User: The target is a DUF4157 domain-containing protein from Actinomycetota.
Target sequence: MGVERRGDHWVWVGGPVAPGAAATTLGPLILVRRGSAQDRLLMRHEDEHVRQWRMLGVLGFLYRYLGAYVAWRLRRYPHWAAYRRIPLEIQAEWAARRGL
Starting minibinder: NIYKELSLISDELLSIVESIFKKNKDKMSDEDLKAIEDIAFDFNFVGAIANKKLIKSDDKELRKFGKKQKLRINDKYFDFLDAKDEFIERRRQ

Here is the predicted structure of the unmutated complex.
């Protein structure tokens, strides 16, 4: 089924996700591909982004996320290298895999 | 201080992971590459725990050390991941 509530946020299984991505978090809404919605690690990763969004607000999250990404790209790191070095991404992966 | 020691161990272990990868990469299956990545993640995580404790220490030198090690250890980890991904990409071509 479409959008469903999970605690203090929403999940849209089958919602529009960027090409090549398994999920996208937009504030309190997680958009996830149908084939990826049961990936526990992915969903825990996106849950941390919901928490980060809530703590930082829209502009705070975007500023830190895109600011870090752009800073790494200006140092000539390619897309994936810049992406994985975003502090908010690092935190989401630690939360997903180890609860840190 | 035990967290300073754990941070130094994490740092050294990531250097060892990089060395093992460089020496053996041509003989590593996709499963081997995934395993060494997971091992590197855990070594980085040990450093993350240790450095988090150091950064919250009452001792200003330990806080300074923890902040420095956080950046150093993450740099090693992500440089390793980049090297691994670049190798995998070249192998597929």
């Amino acid at each position: 089924m479409g959008v469903e509530r999970r605690g203090d946020h929403w999940v849209w299984v089958g919602g529009p996700v960027a090409p090549g991505a398994a999920a996208t978090t937009l504030g309190p809404l997680i958009l996830v591909r149908r084939g990826s919605a049961q990936d526990r690690l992915l969903m825990r990763h996106e849950d941390e982004h919901v928490r980060q969004w809530r703590m930082l607000g829209v502009l705070g999250f975007l500023y830190r996320y895109l600011g870090a990404y752009v800073a790494w790209r200006l140092r000539r790191y390619p897309h994936w290298a810049a992406y994985r070095r975003i502090p908010l991404e690092i935190q989401a992966e630690w939360a997903a895999r180890r609860g840190l | 201080n035990i967290y300073k020691e754990l941070s130094l161990i994490s740092d050294e272990l990531l250097s060892i992971v990089e060395s093992i990868f460089k020496k053996n990469k041509d003989k590593m299956s996709d499963e081997d590459l995934k395993a060494i990545e997971d091992i590197a993640f855990d070594f980085n995580f040990v450093g993350a725990i240790a450095n988090k404790k150091l950064i919250k220490s009452d001792d200003k030198e330990l806080r300074k050390f923890g902040k420095k090690q956080k950046l150093r250890i993450n740099d090693k980890y992500f440089d390793f991941l980049d090297a691994k991904d670049e190798f995998i990409e070249r192998r597929r071509q």

Advisor: Every effect described here rests on how a predicted structure's interface is rated, so structures and outcomes alike are computed, not measured.

User: What do the binder swaps F41→D, N74→V and F78→M do?

Advisor: They are predicted to impair binding severely, leaving no reliable placement. In the starting design, F41 on helix 2 lies against target W94, R97 and R98. On helix 3, F78 rests on target R84, R85 and I90, while N74 only grazes the target. Losing both aromatic rings probably removes much nonpolar contact. The starting design remains the parent.

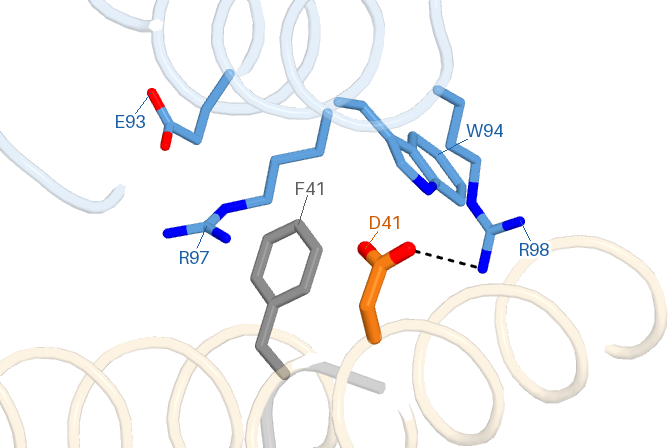
F41→D near target E93, W94, R97 and R98, with the old side chain gray, the new one orange and target residues blue. In every panel, a dashed line is a polar contact in that particular model; a bond that most other predictions lack is treated as absent in the text.

User: How about N44→Q, L71→E and F87→L?

Advisor: The modelled interface improves, and this mutant becomes the parent. On helix 2, N44 hardly reaches target W94, whereas the longer Q44 hydrogen-bonds to it. Positions 71 and 87 make no consistent contact before or after. The new bond is a plausible cause, though it isn't tested alone.

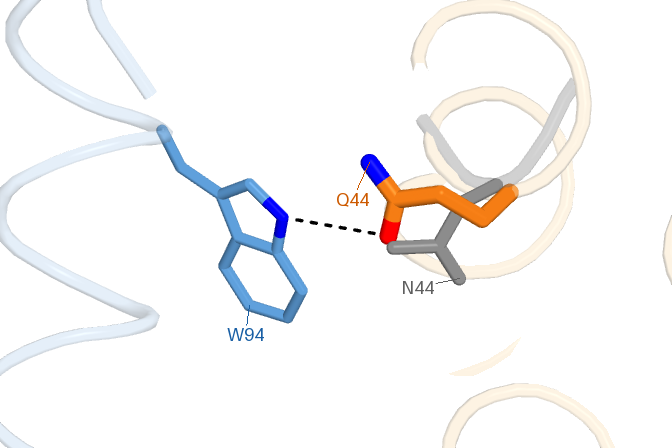
N44→Q beside target W94.

User: And F45→I, K53→A and L81→K?

Advisor: These are predicted to improve binding greatly, and all are carried forward. I45 keeps the phenylalanine's contacts with target W94 and L100 but loses R98. K81 leans on target R84 as leucine did, despite a like charge near target R97, and position 53 stays off the interface. Binder E37 gains a salt bridge to target R97, and binder D38 gains a salt bridge and backbone hydrogen bond to target R98. Perhaps the smaller residue at 45 lets helix 2 settle better.

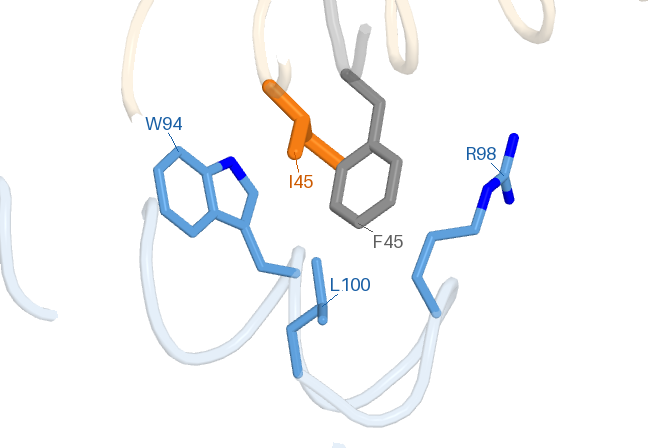
F45→I among target W94, R98 and L100.

User: What follows from K70→F, D79→N and E86→I on helix 3?

Advisor: The modelled interface deteriorates sharply, with no dependable pose, so the parent stays. Of the original residues, only D79 consistently engages the target, through a salt bridge to R85. Asparagine has a similar shape but no charge, which may explain the loss.

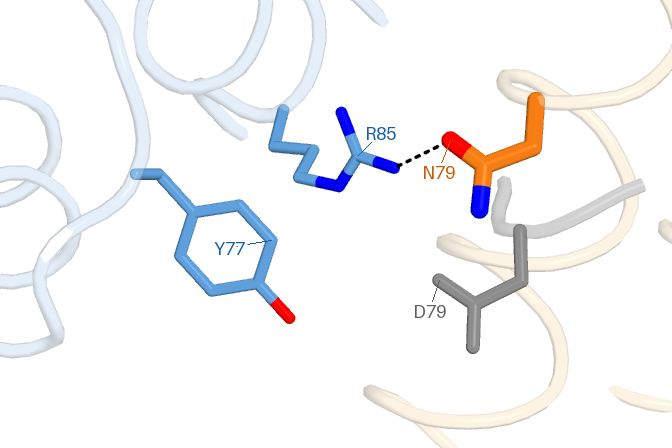
D79→N near target Y77 and R85.

User: What about F41→V, E71→A and K81→E?

Advisor: A large predicted impairment of binding rules them out, and the binder's position becomes uncertain. Valine probably cannot span target E93, W94, R97 and R98 as F41 does. Alanine also forfeits a salt bridge that E71 makes to target R75 in this parent. Any benefit from an acid at 81, near target R97, cannot be seen.

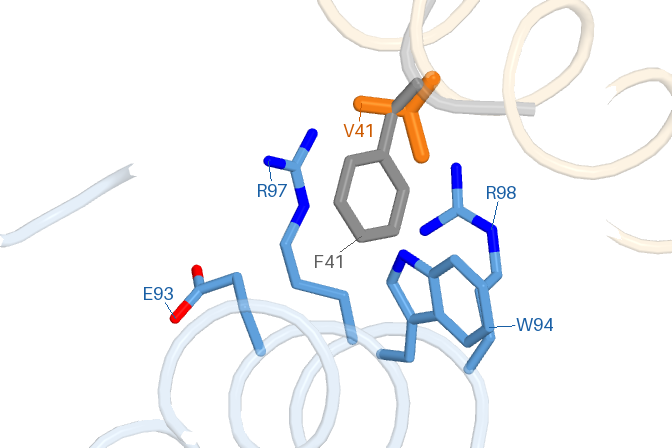
F41→V by target E93, W94, R97 and R98, with the mutant laid onto the parent's pose.

User: How do F41→W, Y77→W and K81→N fare?

Advisor: They are expected to impair binding heavily and are dropped. No trustworthy pose emerges. Tryptophan keeps position 41 aromatic but may be too bulky for phenylalanine's site. Binder Y77 only brushes target R97, and asparagine offers less chain than K81 to lay along target R84, so the cause could be shared.

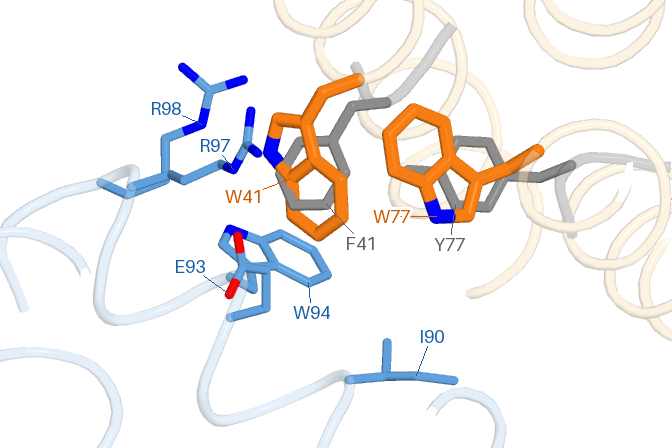
F41→W and Y77→W near target I90, E93, W94, R97 and R98.

User: What happens with E37→R, D75→N and F78→N?

Advisor: The modelled interface deteriorates badly and loses any clear arrangement, so the parent is retained. Arginine puts a positive charge where E37 pairs with target R97. Asparagine at 78 gives up the ring lying on target R84, R85 and I90. Binder D75, which merely skims target W72, seems less likely to matter.

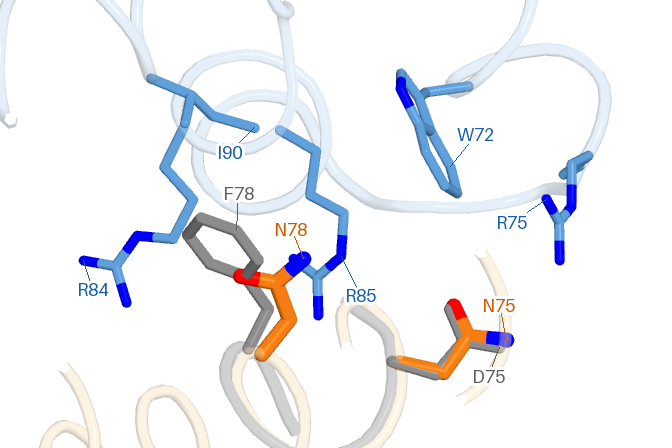
F78→N and D75→N by target W72, R75, R84, R85 and I90, superimposed on the parent's pose.

User: And F41→E, Y77→W and K81→W?

Advisor: Predicted binding is severely impaired, without a credible pose, and none is kept. Glutamate might seem suited to target R97 and R98, but F41 also covers target W94 and sits by the acidic E93. That site appears to need a nonpolar face, although the added tryptophans could also crowd the interface.

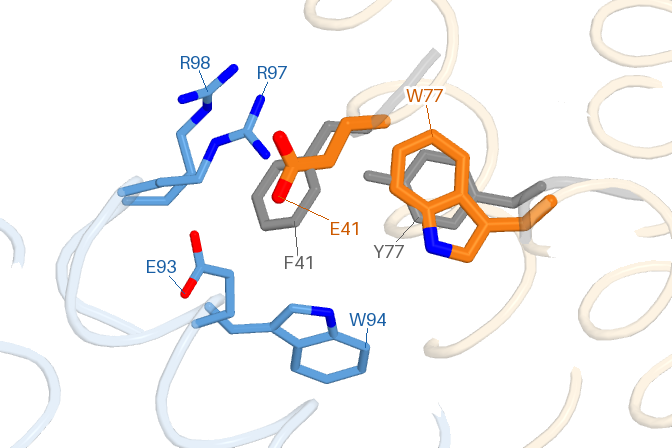
F41→E and Y77→W near target E93, W94, R97 and R98, superimposed on the parent's pose.

User: What do E37→D, D42→Y and F78→Q give?

Advisor: A much deteriorated modelled interface, so the parent stands. The binder adopts a different pose, with Y42 against target P16, V17, A18, P19 and T24 and hydrogen-bonded to the P16 backbone. The salt bridges from E37 to target R97 and from D42 to target R98 are gone, and neither D37 nor Q78 holds a contact. The new contacts apparently cannot replace the old ones.

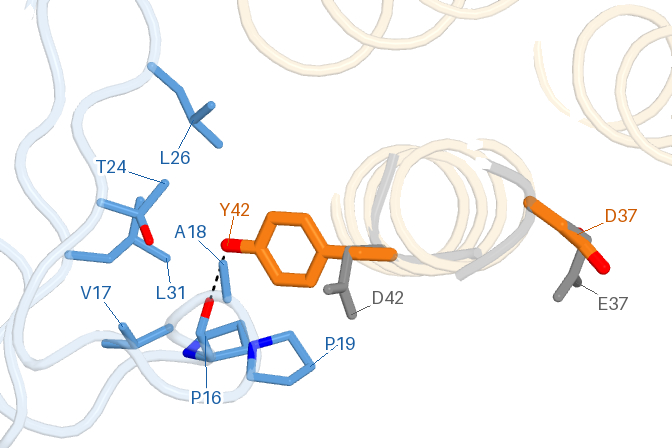
D42→Y and E37→D near target P16 through P19, T24, L26 and L31, with the parent laid onto the new pose.

User: How about S10→M, I45→F and D75→E?

Advisor: These are predicted to impair binding and are not adopted. Phenylalanine at 45 again reaches target R98 alongside W94 and L100, and binder Q44 now nestles against W94. E75 loses the faint contact with target W72, while position 10 on helix 1 stays off the interface. The contacts don't clearly explain the decline, though it fits a preference for isoleucine at 45.

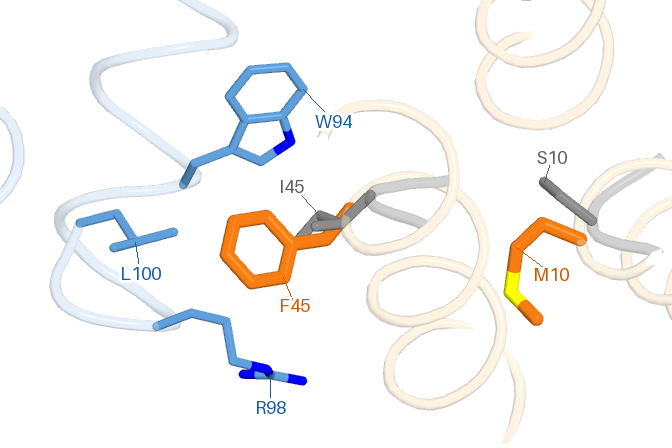
I45→F and S10→M, with target W94, R98 and L100.

User: What about D38→E, D79→I and D82→E?

Advisor: The modelled interface deteriorates drastically, no pose is convincing, and the parent is unchanged. D38 bridges to target R97 and R98, and D82 to target R84 and R85. Glutamate preserves the charge, but its extra length may misplace it. Isoleucine also removes D79's pairing with R85, which could suffice alone.

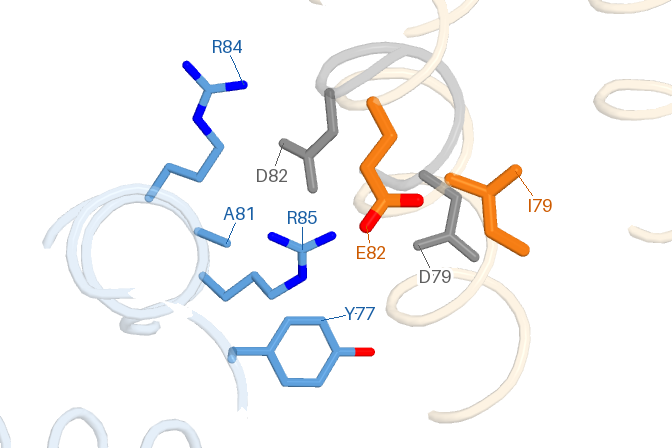
D82→E and D79→I by target Y77, A81, R84 and R85, superimposed on the parent's pose.

User: And D38→Q, Q44→F and F78→E?

Advisor: Binding is predicted to be greatly impaired, with no secure placement, so they are discarded. Glutamine removes D38's charge beside target R97 and R98, and phenylalanine cannot make Q44's hydrogen bond to target W94. Glutamate at 78 complements the nearby arginines but is probably a poor partner for target I90.

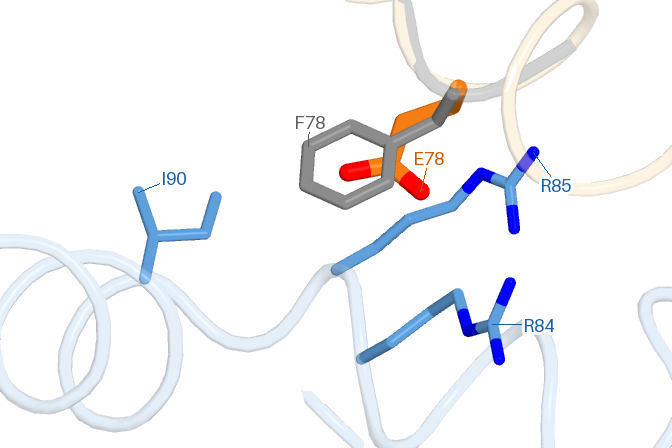
F78→E by target R84, R85 and I90, superimposed on the parent's pose.

User: What comes of I45→V, E71→V and F78→W?

Advisor: The modelled interface deteriorates steeply and the pose is unresolved, leaving the parent in place. Valine shortens the side chain touching target W94 and L100, tryptophan enlarges the ring against target I90, and E71's charge near target R75 disappears. Close fit may matter even when a swap keeps similar chemistry.

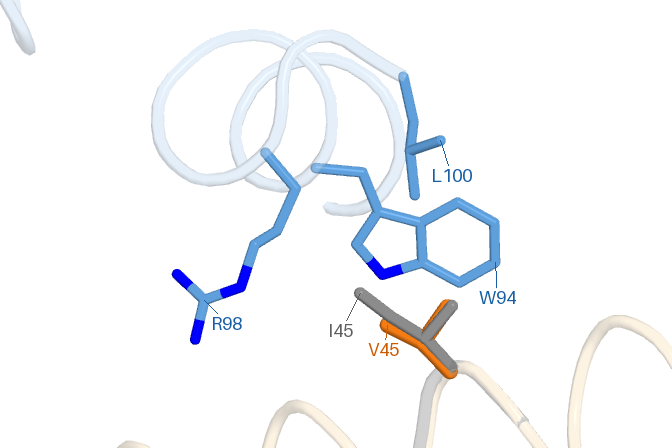
I45→V by target W94, R98 and L100, superimposed on the parent's pose.

User: How do E37→I, Q44→K and E71→H do?

Advisor: They are predicted to impair binding strongly, with no settled pose, and are set aside. The acids pairing with target R97 and R75 are lost, and lysine replaces the amide bonded to target W94. A more positive binder probably suits this arginine-rich surface poorly.

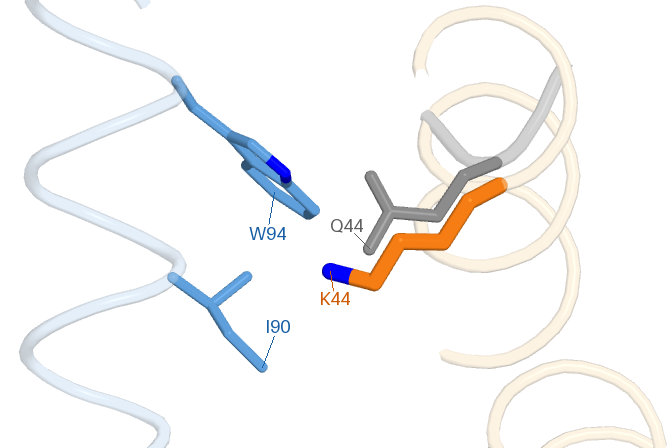
Q44→K by target I90 and W94, superimposed on the parent's pose.

User: What about S10→M, E31→K and E86→I?

Advisor: The modelled interface improves, making this the new parent. On helix 3, E86 has no consistent contact, but I86 rests against target W80, whose ring suits a nonpolar neighbor. Binder I45 also gains contact with target R98, while positions 10 and 31 remain off the interface. I86 is the likeliest contributor, which suggests that the earlier mutant containing it suffered from K70→F or D79→N.

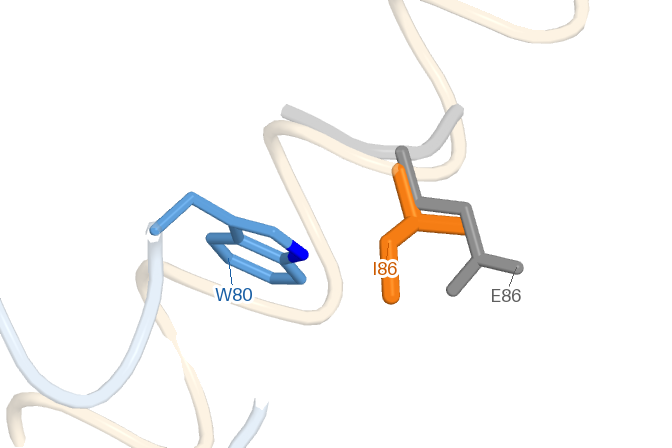
E86→I beside target W80.

User: And D42→V, F78→V and D79→L?

Advisor: Predicted binding is impaired by a wide margin, with no reliable pose, so the parent is kept. Nonpolar side chains cannot replace the salt bridges from D42 to target R98 and from D79 to target R85. Valine at 78 also offers less surface to target R84, R85 and I90.

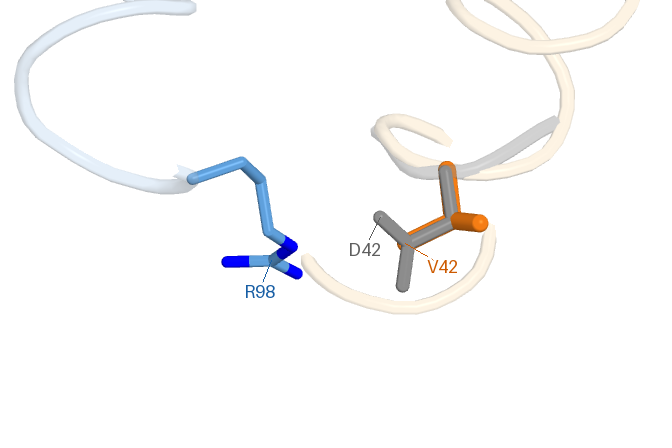
D42→V by target R98, superimposed on the parent's pose.

User: What do D38→A, A48→L and D82→M do?

Advisor: The modelled interface deteriorates greatly, the placement is uncertain, and none is carried forward. Both aspartates lose the charge that pairs with target arginines: R97 and R98 for D38, R84 and R85 for D82. Leucine may also be too large where A48 meets target W94.

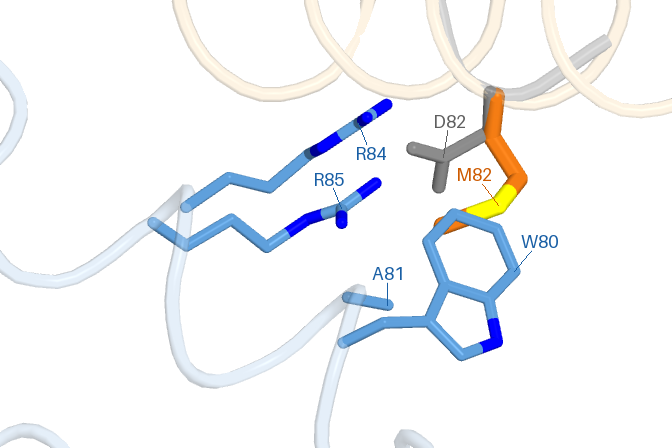
D82→M by target W80, A81, R84 and R85, superimposed on the parent's pose.

User: Which design is best overall?

Advisor: The one combining S10→M, E31→K, N44→Q, F45→I, K53→A, L71→E, L81→K, E86→I and F87→L. Its modelled interface is confident and greatly improved over the start.
Final sequence: NIYKELSLIMDELLSIVESIFKKNKDKMSDKDLKAIEDIAFDFQIVGAIANKALIKSDDKELRKFGKKQKERINDKYFDFKDAKDILIERRRQ

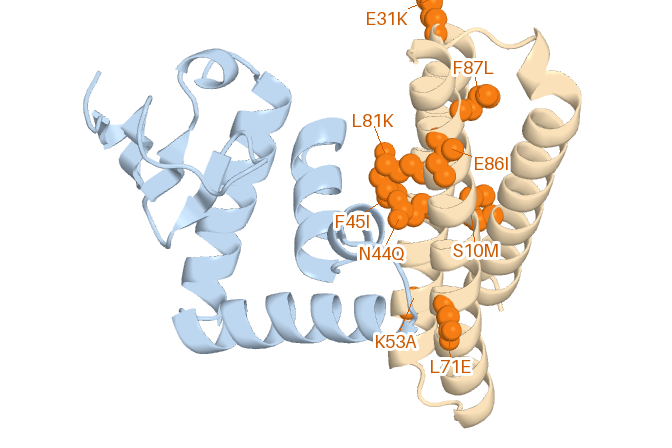
The final complex, with the target pale blue, the binder pale orange and side chains that differ from the start as orange spheres.

User: What does this target want from a binder?

Advisor: The predictions favor closely fitted nonpolar side chains flanked by acids, although swaps always come in groups, so individual roles are inferred. On binder helix 2, they favor F41, I45 and a small A48 around target W94, with Q44 hydrogen-bonding to it and E37, D38 and D42 pairing with target R97 and R98. On helix 3, they favor F78 against target R84, R85 and I90, K81 along R84, and I86 on W80, with D79, D82 and D85 engaging R84 and R85.

They disfavor neutralizing or reversing those acids and replacing either phenylalanine: every mutant altering F41 or F78 is predicted to bind far worse, whether the replacement is smaller, polar or a larger aromatic.